# Editing a helical minibinder against a YceI-like protein

The surface this binder covers is mostly loop: a stretch rich in aromatic and other nonpolar side chains, with acidic residues at its edges and portions of strand and helix alongside. It belongs to a lipid/polyisoprenoid-binding YceI-like domain-containing protein from Pseudomonadota. Every structure and binding effect described here is predicted, and none has been measured.

Target sequence: MKKLIFTAAVAVASTAVLADDYSIDLAHSSVHFTAGHLGFSKTIGRFNEFEGQFSDTAGSESVSITIQADSIDSNHTDRDKHLRSPDFFDVKQYPTITFTSTEFTGDTLTGELTMHGQTNTVTLDVNVIGEGEDPWGGYRKGYEATGTLVRSEWGIDYFLPGVPDEVELEIQIEGIRQ

Starting binder, 72 residues: SAIVRRIYRETLEELAEKYRGEFVSFERRLGEAWGNGGDEERVAEINVELRALQRKTKVIKNPRMPEALAAQ

Modelled complex:
């Protein structure tokens, strides 16, 4: 009873205060990364499980995202096992990757990225892709975010320099207005 | 400190070229170990060699280096 009442109170408060809040639609969103491989090519990977919300309220724009680190997918089963291991993401110890915005103005999104137990500020380039009414009676808004991370800043330095320090991000976020 | 970070990046690129053969070998050996049901002991042995090379070449960032260089 108390847990259900507490949860309902939080949900009501959220919807009553934040008219321009969007819940991320995982089915139409993606978090991709690209890393060099031994100088021969680039490997693309993604995280398949994440959730979050954003607000486009003028003057108080925000983004909050939680990624399940064990959802990493490079289309190679043994590589994904290695990426989950203590050599890379160590997902048993650090099950989530989180981003919380601190500034979201114009074409720039700045926030705190916590990954592998370490938190650093990152800045991403952001573009509105589009927005409008959807076929299901809702309203949607989409963003593209791009940037570069230096993975050793989060202590993920295995296989340097064979896999470079810089990792390119390409992120698509489609949200449903609440 | 922007100059120091650029030099560090360029150094990593040079080392990547210089040691490409060694990292190709590490990857083959790790692939065999992971393909054998995740042979953790063999992976650990290979990692000892790999980490020793990273430390010898200073590709692993010194925790105190950014503090000392930031004083410039």
């Amino acid at each position: 009873m108390k847990k259900l009442i507490f949860t309902a109170a939080v949900a009501v408060a959220s919807t009553a205060v934040l008219a321009d809040d969007y819940s991320i639609d995982l089915a139409h969103s993606s978090v991709h990364f690209t890393a060099g491989h031994l100088g021969f090519s680039k490997t693309i990977g993604r995280f398949n499980e994440f959730e979050g919300q954003f607000s486009d309220t003028a003057g108080s724009e925000s983004v909050s995202i939680t990624i399940q680190a064990d959802s990493i997918d490079s289309n190679h089963t043994d590589r994904d096992k290695h990426l989950r291991s203590p050599d890379f993401f160590d997902v048993k110890q650090y099950p989530t990757i989180t981003f919380t915005s601190t500034e979201f103005t114009g074409d720039t999104l700045t926030g705190e990225l916590t990954m592998h137990g370490q938190t650093n500020t990152v800045t991403l380039d952001v573009n509105v892709i589009g927005e409008g009414e959807d076929p299901w009676g809702g309203y949607r808004k989409g963003y593209e975010a791009t940037g570069t991370l230096v993975r050793s800043e989060w202590g993920i330095d295995y296989f340097l320099p064979g896999v470079p320090d810089e990792v390119e991000l390409e992120i698509q976020i489609e949200g449903i207005r609440q | 400190s922007a100059i120091v970070r650029r030099i560090y990046r360029e150094t990593l690129e040079e080392l990547a070229e210089k040691y490409r053969g060694e990292f190709v070998s590490f990857e083959r050996r790790l692939g065999e170990a992971w393909g054998n049901g995740g042979d953790e002991e063999r992976v650990a042995e290979i990692n000892v060699e790999l980490r020793a090379l990273q430390r010898k070449t200073k590709v692993i960032k010194n925790p105190r280096m950014p503090e000392a260089l930031a004083a410039q």

Two binder helices meet this surface. Binder residues F23, F26 and L30 from the first, with L50 and V59 from the second, gather around the target loop running from Y158 to G162, while binder W34 rests against a target helix. Each round edits the best design so far, and all edits are to the binder.

## Round 1

What should we expect from R9H+V43R+N47F? The variant scores far below the starting design. Binder R9 had a salt bridge to target E166, N47 hydrogen-bonded to target D87 and Y158, and V43 only grazed D87. Phenylalanine cannot replace those hydrogen bonds, which may matter, but the variant has no reliable placement from which to read new contacts. We keep the start.

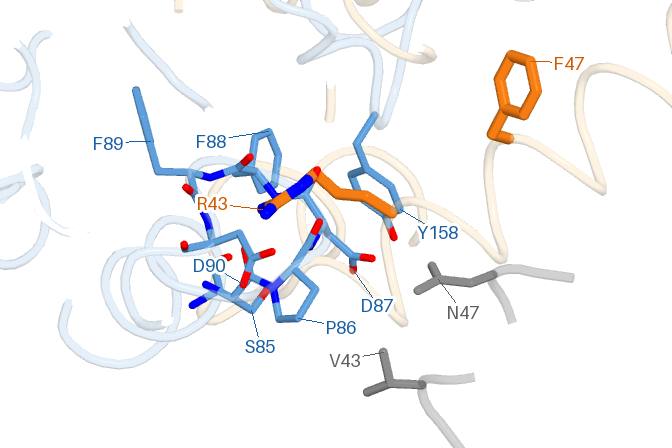
N47F and V43R, overlaid on the earlier pose near target D87 and Y158, with old side chains gray, new ones orange and target residues blue. Only one of the repeated predictions is pictured each time, with dashes for its possible hydrogen bonds; the description keeps to bonds found in a majority of the models.

## Round 2

How does L12Q+F23L+E27M fare? It is expected to hurt binding and is dropped. The smaller binder L23 still meets target F159, P161 and G162 but loses L160, and M27 gives up the hydrogen bond to target H37. Position 12 stays peripheral. Either loss could outweigh a new hydrogen bond between binder Y8 and target D165.

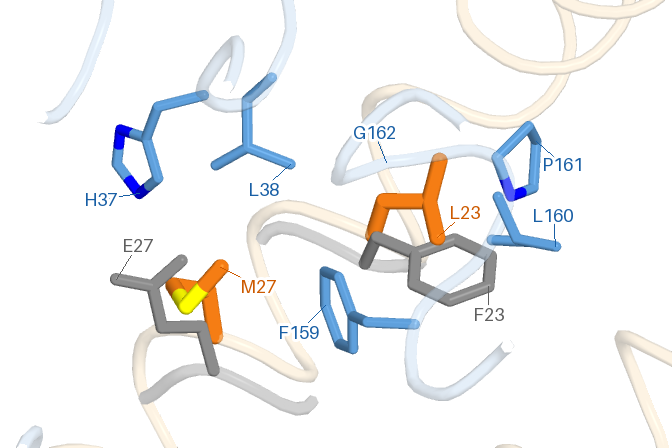
F23L and E27M beside target H37, L38 and F159 through G162.

## Round 3

What happens with L12H+E27S+W34S+R51H? This scores below the start, which stays. Binder S27 no longer bonds to target H37, S34 leaves the target helix, and H51 loses the salt bridge to target D157, while H12 remains marginal. The binder also shifts, plausibly because shorter side chains release several anchors together.

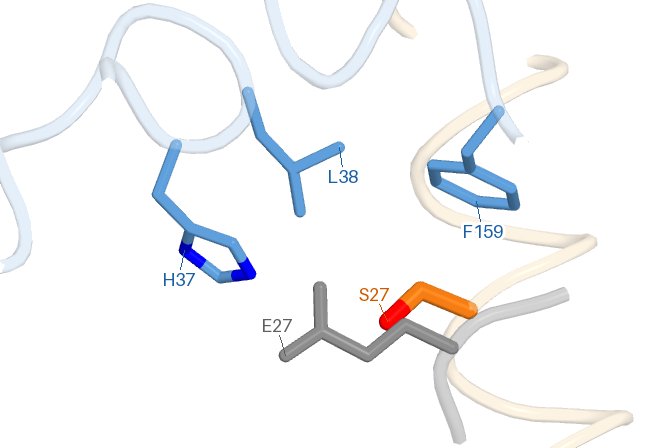
E27S with target H37, L38 and F159.

## Round 4

Where does E27D alone take us? It is expected to help, and becomes the best design so far. Aspartate keeps the charge and the hydrogen bond to target H37, but now lies against target L38 and F159, where glutamate lay against H37 and F159. A side chain shorter by one carbon seems to fit this space better, and here the credit belongs to a single edit.

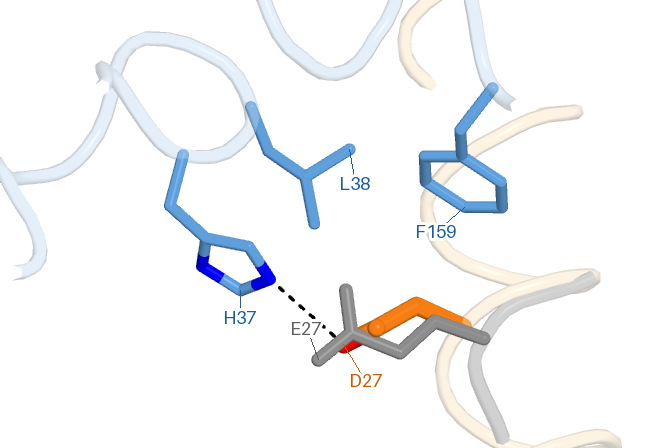
E27D among target H37, L38 and F159.

## Round 5

What about F26L? It scores below the best design so far, so F26 stays. Leucine still touches target F159, but elsewhere binder L12 loses its packing with target D165, and binder R51 with target Y158. The larger, flatter ring may seat the binder better against F159.

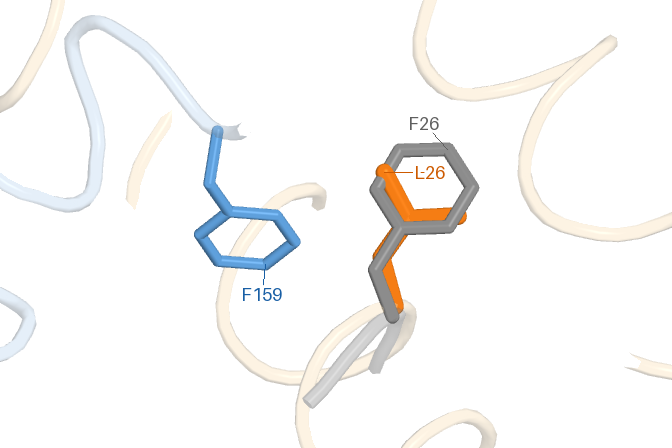
F26L next to target F159.

## Round 6

How would you call L30S+N47D+K61R? It is expected to hurt greatly, and is discarded with no dependable bound structure. Binder L30 had lain against target H82, Y158 and F159, while K61 hardly reached the target. Serine removes nonpolar surface, and aspartate at 47 would put a negative charge beside target D87. Both are reasonable suspects.

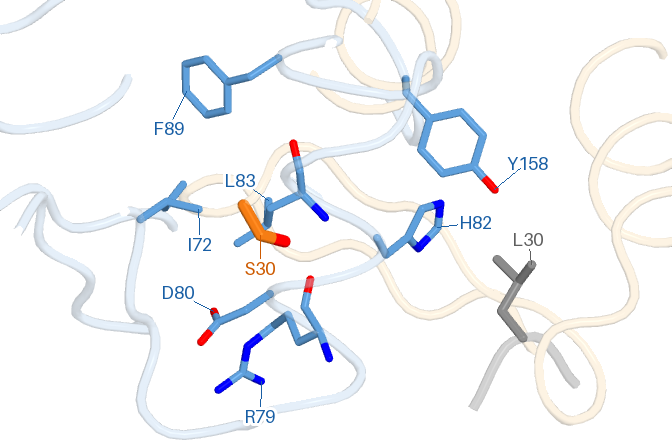
L30S superimposed on the earlier pose, near target H82, L83 and Y158.

## Round 7

What does Y8H+A16Q+T57V do? It scores above the best design so far, and all three edits carry forward. Binder H8 hydrogen-bonds to target D165, which tyrosine only brushed. Q16 keeps alanine's contact with target P161, reaches L38, and bonds to the backbone of P161 and G162, a job well suited to an amide. V57 makes no lasting contact, while binder L15 now meets P161. The added bonds may help, though no edit is tested alone.

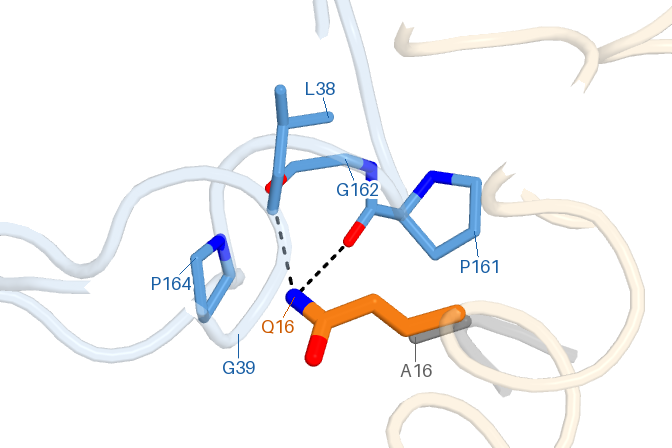
A16Q with target L38, P161 and G162.

## Round 8

Where does L15W+F26L+N47K land? It scores far below the best design so far and is set aside, its position on the target uncertain. F26L was already unfavorable alone. In addition, tryptophan may crowd target P161, and lysine, though opposite in charge to target D87, may be too long to reproduce asparagine's bonds to D87 and Y158.

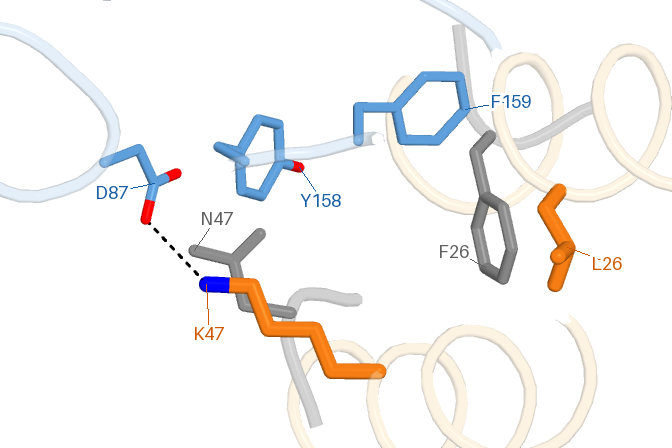
N47K and F26L with target D87, Y158 and F159.

## Round 9

And H8A+L15F+D27L+W34F? These edits are expected to hurt severely, and none is kept. No trustworthy complex emerges, so we reason from the old contacts. Binder H8, D27 and W34 hydrogen-bonded to target D165, H37 and H82, respectively, and their replacement side chains cannot. F15 also adds bulk near target P161.

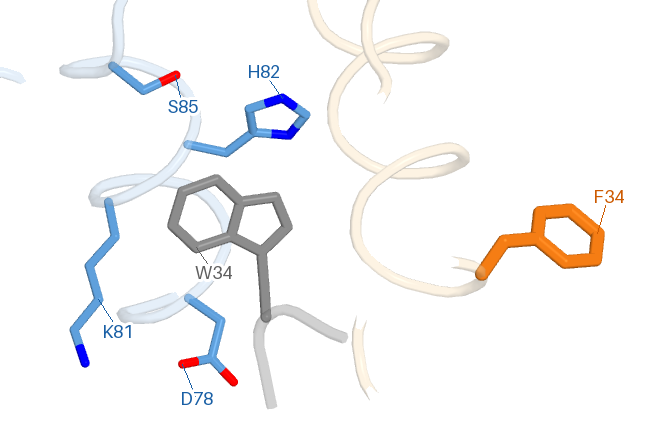
W34F placed on the earlier pose beside target D78, K81, H82 and S85.

## Round 10

What follows from R9Y+L15D+D27L+V43K? The result scores far below the best design so far and is dropped. It cannot be placed with confidence, but the likely costs include the salt bridge to target E166, the hydrogen bond to target H37, and a charge where binder L15 met nonpolar target P161. The effect of K43, near target D87, is unclear.

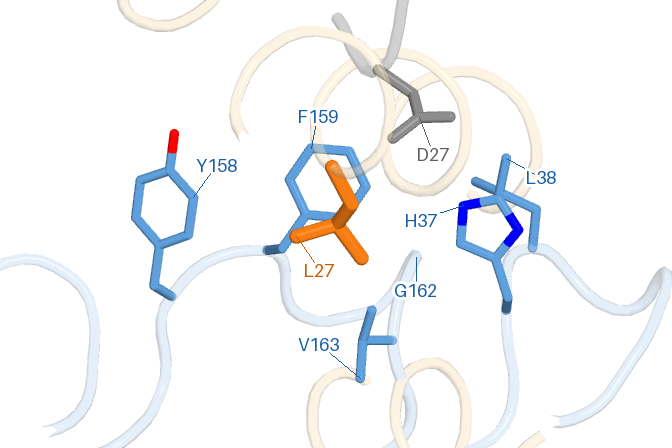
D27L overlaid on the earlier pose near target H37, L38 and F159.

## Round 11

How does H8R+V59A+I60E+R64M compare? It scores below the best design so far, which stands. Binder R8 loses the bond to target D165, A59 no longer reaches target L160 and P161, and E60 lacks isoleucine's contact with target D157. Position 64 has no stable contact either way. Binder Q54 and V57 gain packing on the target loop, and we cannot assign the net loss to one edit.

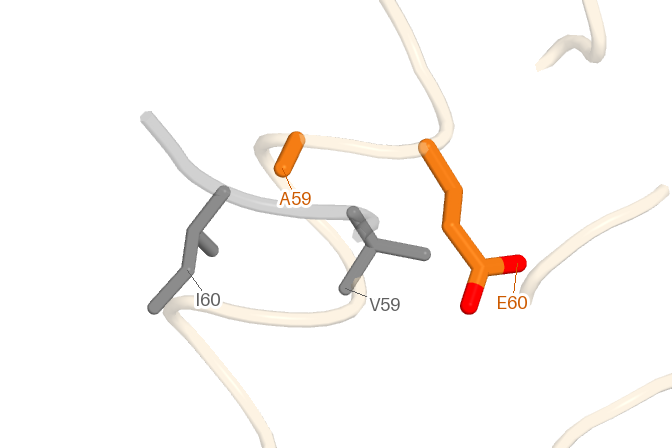
V59A and I60E, with the old binder overlaid on the new pose and no target residue near enough to draw.

## Round 12

What would you predict for R9V+D27E+L30A? It is expected to hurt a great deal and is not adopted. Binder V9 loses the salt bridge to target E166, and A30 leaves target F159 and only skims H82 and Y158. E27 still bonds to target H37 but undoes round 4. Binder H8 also loses its bond to target D165, so the costs probably accumulate across the interface.

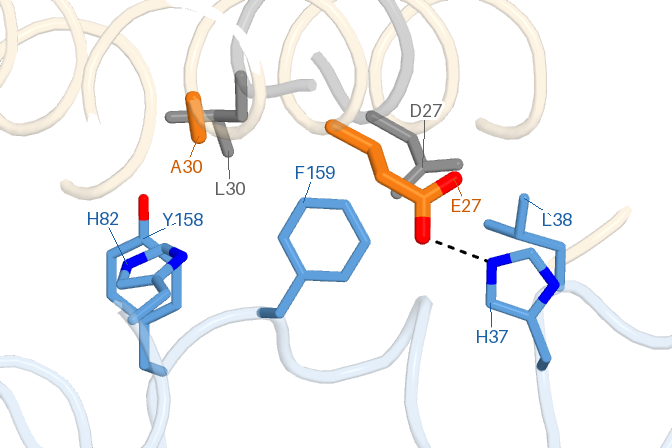
D27E and L30A with target H37, L38, H82, Y158 and F159.

## Round 13

Which way does E17A+G21P+V59A+P66A go? It scores above the best design so far and replaces it. Binder positions 17, 21 and 66 have no lasting target contact before or after. A59 again lets go of target L160 and P161, while binder Q54 settles against target F159 and V57 against P161. That also happened in round 11, so the contacts do not explain the gain; an effect on the binder's own shape is possible.

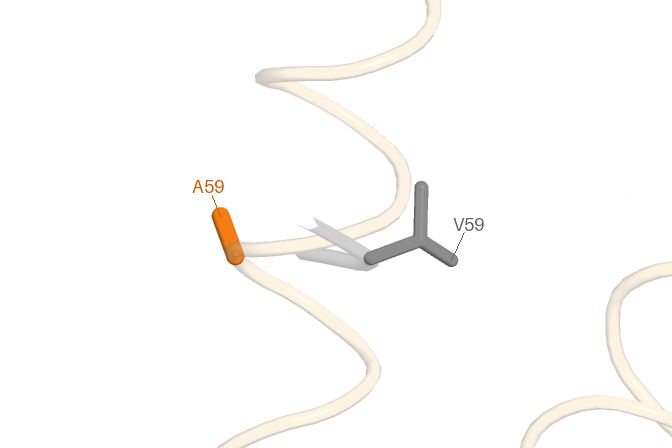
V59A, with the old binder superimposed on the new pose and no target residue within drawing distance.

## Round 14

What do we get from R9A+W34T+G35K+N47V? It scores far below the best design so far, has no credible bound arrangement, and is discarded. Alanine cannot pair with target E166, threonine is probably too small to span target K81, H82 and S85, and valine cannot hydrogen-bond to target D87 or Y158. Any attraction between binder K35 and target D78 appears insufficient.

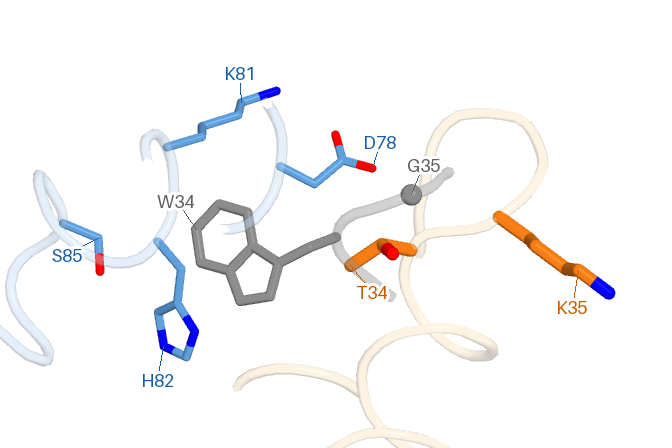
W34T and G35K set on the earlier pose near target D78, K81, H82 and S85.

## Round 15

How about H8Q+R9Y+N47V+V57F? This set is expected to hurt badly and is left behind, with its pose unresolved. It removes binder R9's charge and N47's amide together, as rounds 1 and 14 did. That is suggestive, although changing binder H8 beside target D165, or enlarging V57 against target P161, could contribute too.

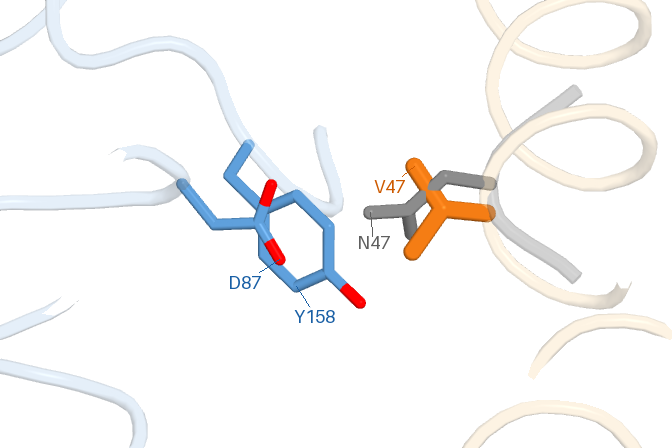
N47V beside target D87 and Y158.

## Round 16

What is the effect of L12V+W34Y+G38D? It scores below the best design so far and is not kept. Binder Y34 lies against target D78, K81 and H82 but loses S85 and the hydrogen bond to H82. Binder D38 gains a salt bridge to target K81, yet sits near the like charge of D78. V12 stays marginal, while binder H8 and R9 lose target D165 and E166. One favorable charge pair seems unable to repay all this.

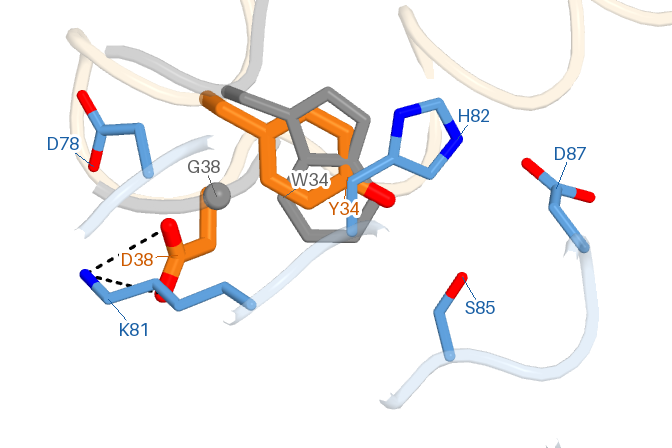
W34Y and G38D with target D78, K81, H82 and S85.

## Round 17

Where does H8R+Q16A+V57T+I60E leave us? It scores about level with the best design so far, which is retained. Binder A16 loses the backbone bonds to target P161 and G162, T57 still meets P161, and position 60 stays off the target. Meanwhile, binder R8 bonds to target S152 and forms a salt bridge with D165, and binder R5 pairs with target E166. Gains and losses may cancel. R8 made no such contacts in round 11, so its behavior appears to depend on context.

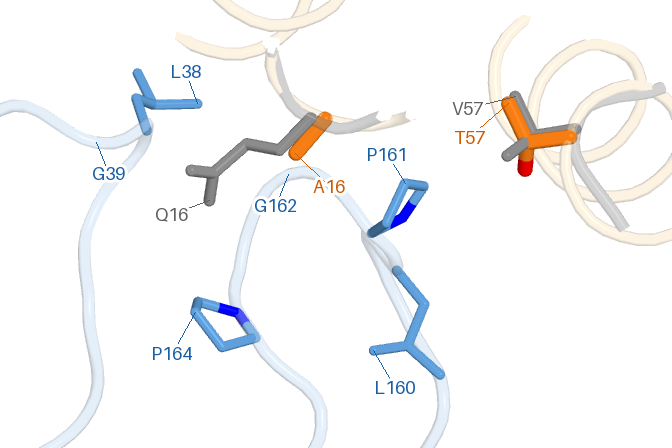
Q16A and V57T with target L38, L160, P161 and G162.

## What this target wants

The best design overall comes from round 13. It carries Y8H+A16Q+E17A+G21P+E27D+T57V+V59A+P66A, scores far above the start in predicted binding, and has a confidently modelled interface.

Final sequence: SAIVRRIHRETLEELQAKYRPEFVSFDRRLGEAWGNGGDEERVAEINVELRALQRKVKAIKNPRMAEALAAQ

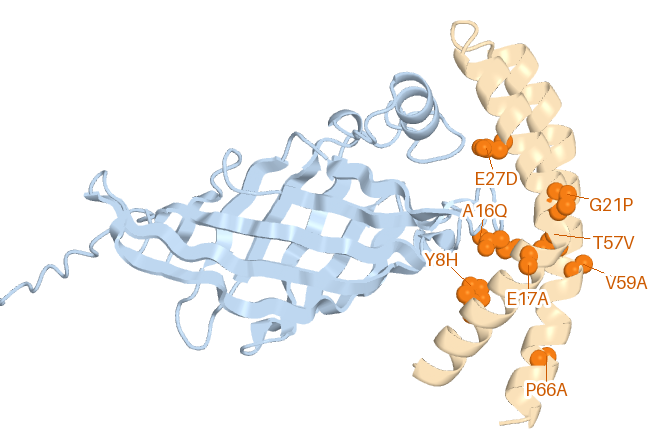
The final complex, with the target pale blue, the binder pale orange and side chains that differ from the start as orange spheres.

The predictions favor a nonpolar cradle around target Y158 to G162, built from binder F23, F26, L30 and L50, with V57 alongside. The clearest evidence is at position 26, where phenylalanine scores above leucine. Next to it, position 27 does best with a short acid that bonds to target H37.

Around this center, they favor side chains with the reach and chemistry for particular partners: binder R9 for target E166, N47 for target D87 and Y158, and W34 for the target helix around H82. Every variant replacing one of these scores lower, though always with other edits present. Binder R51 adds a salt bridge to target D157. Binder R20 and V24 cover target F40 and Q54 bonds to the loop backbone, but these, like L50, were never varied. Positions 8 and 16 seem more adaptable, with histidine and glutamine one workable pairing, and position 59 tolerates alanine.

The predictions argue against shrinking the central nonpolar side chains, exchanging the polar anchors for greasy ones, or adding an acid close to target D78 or D87.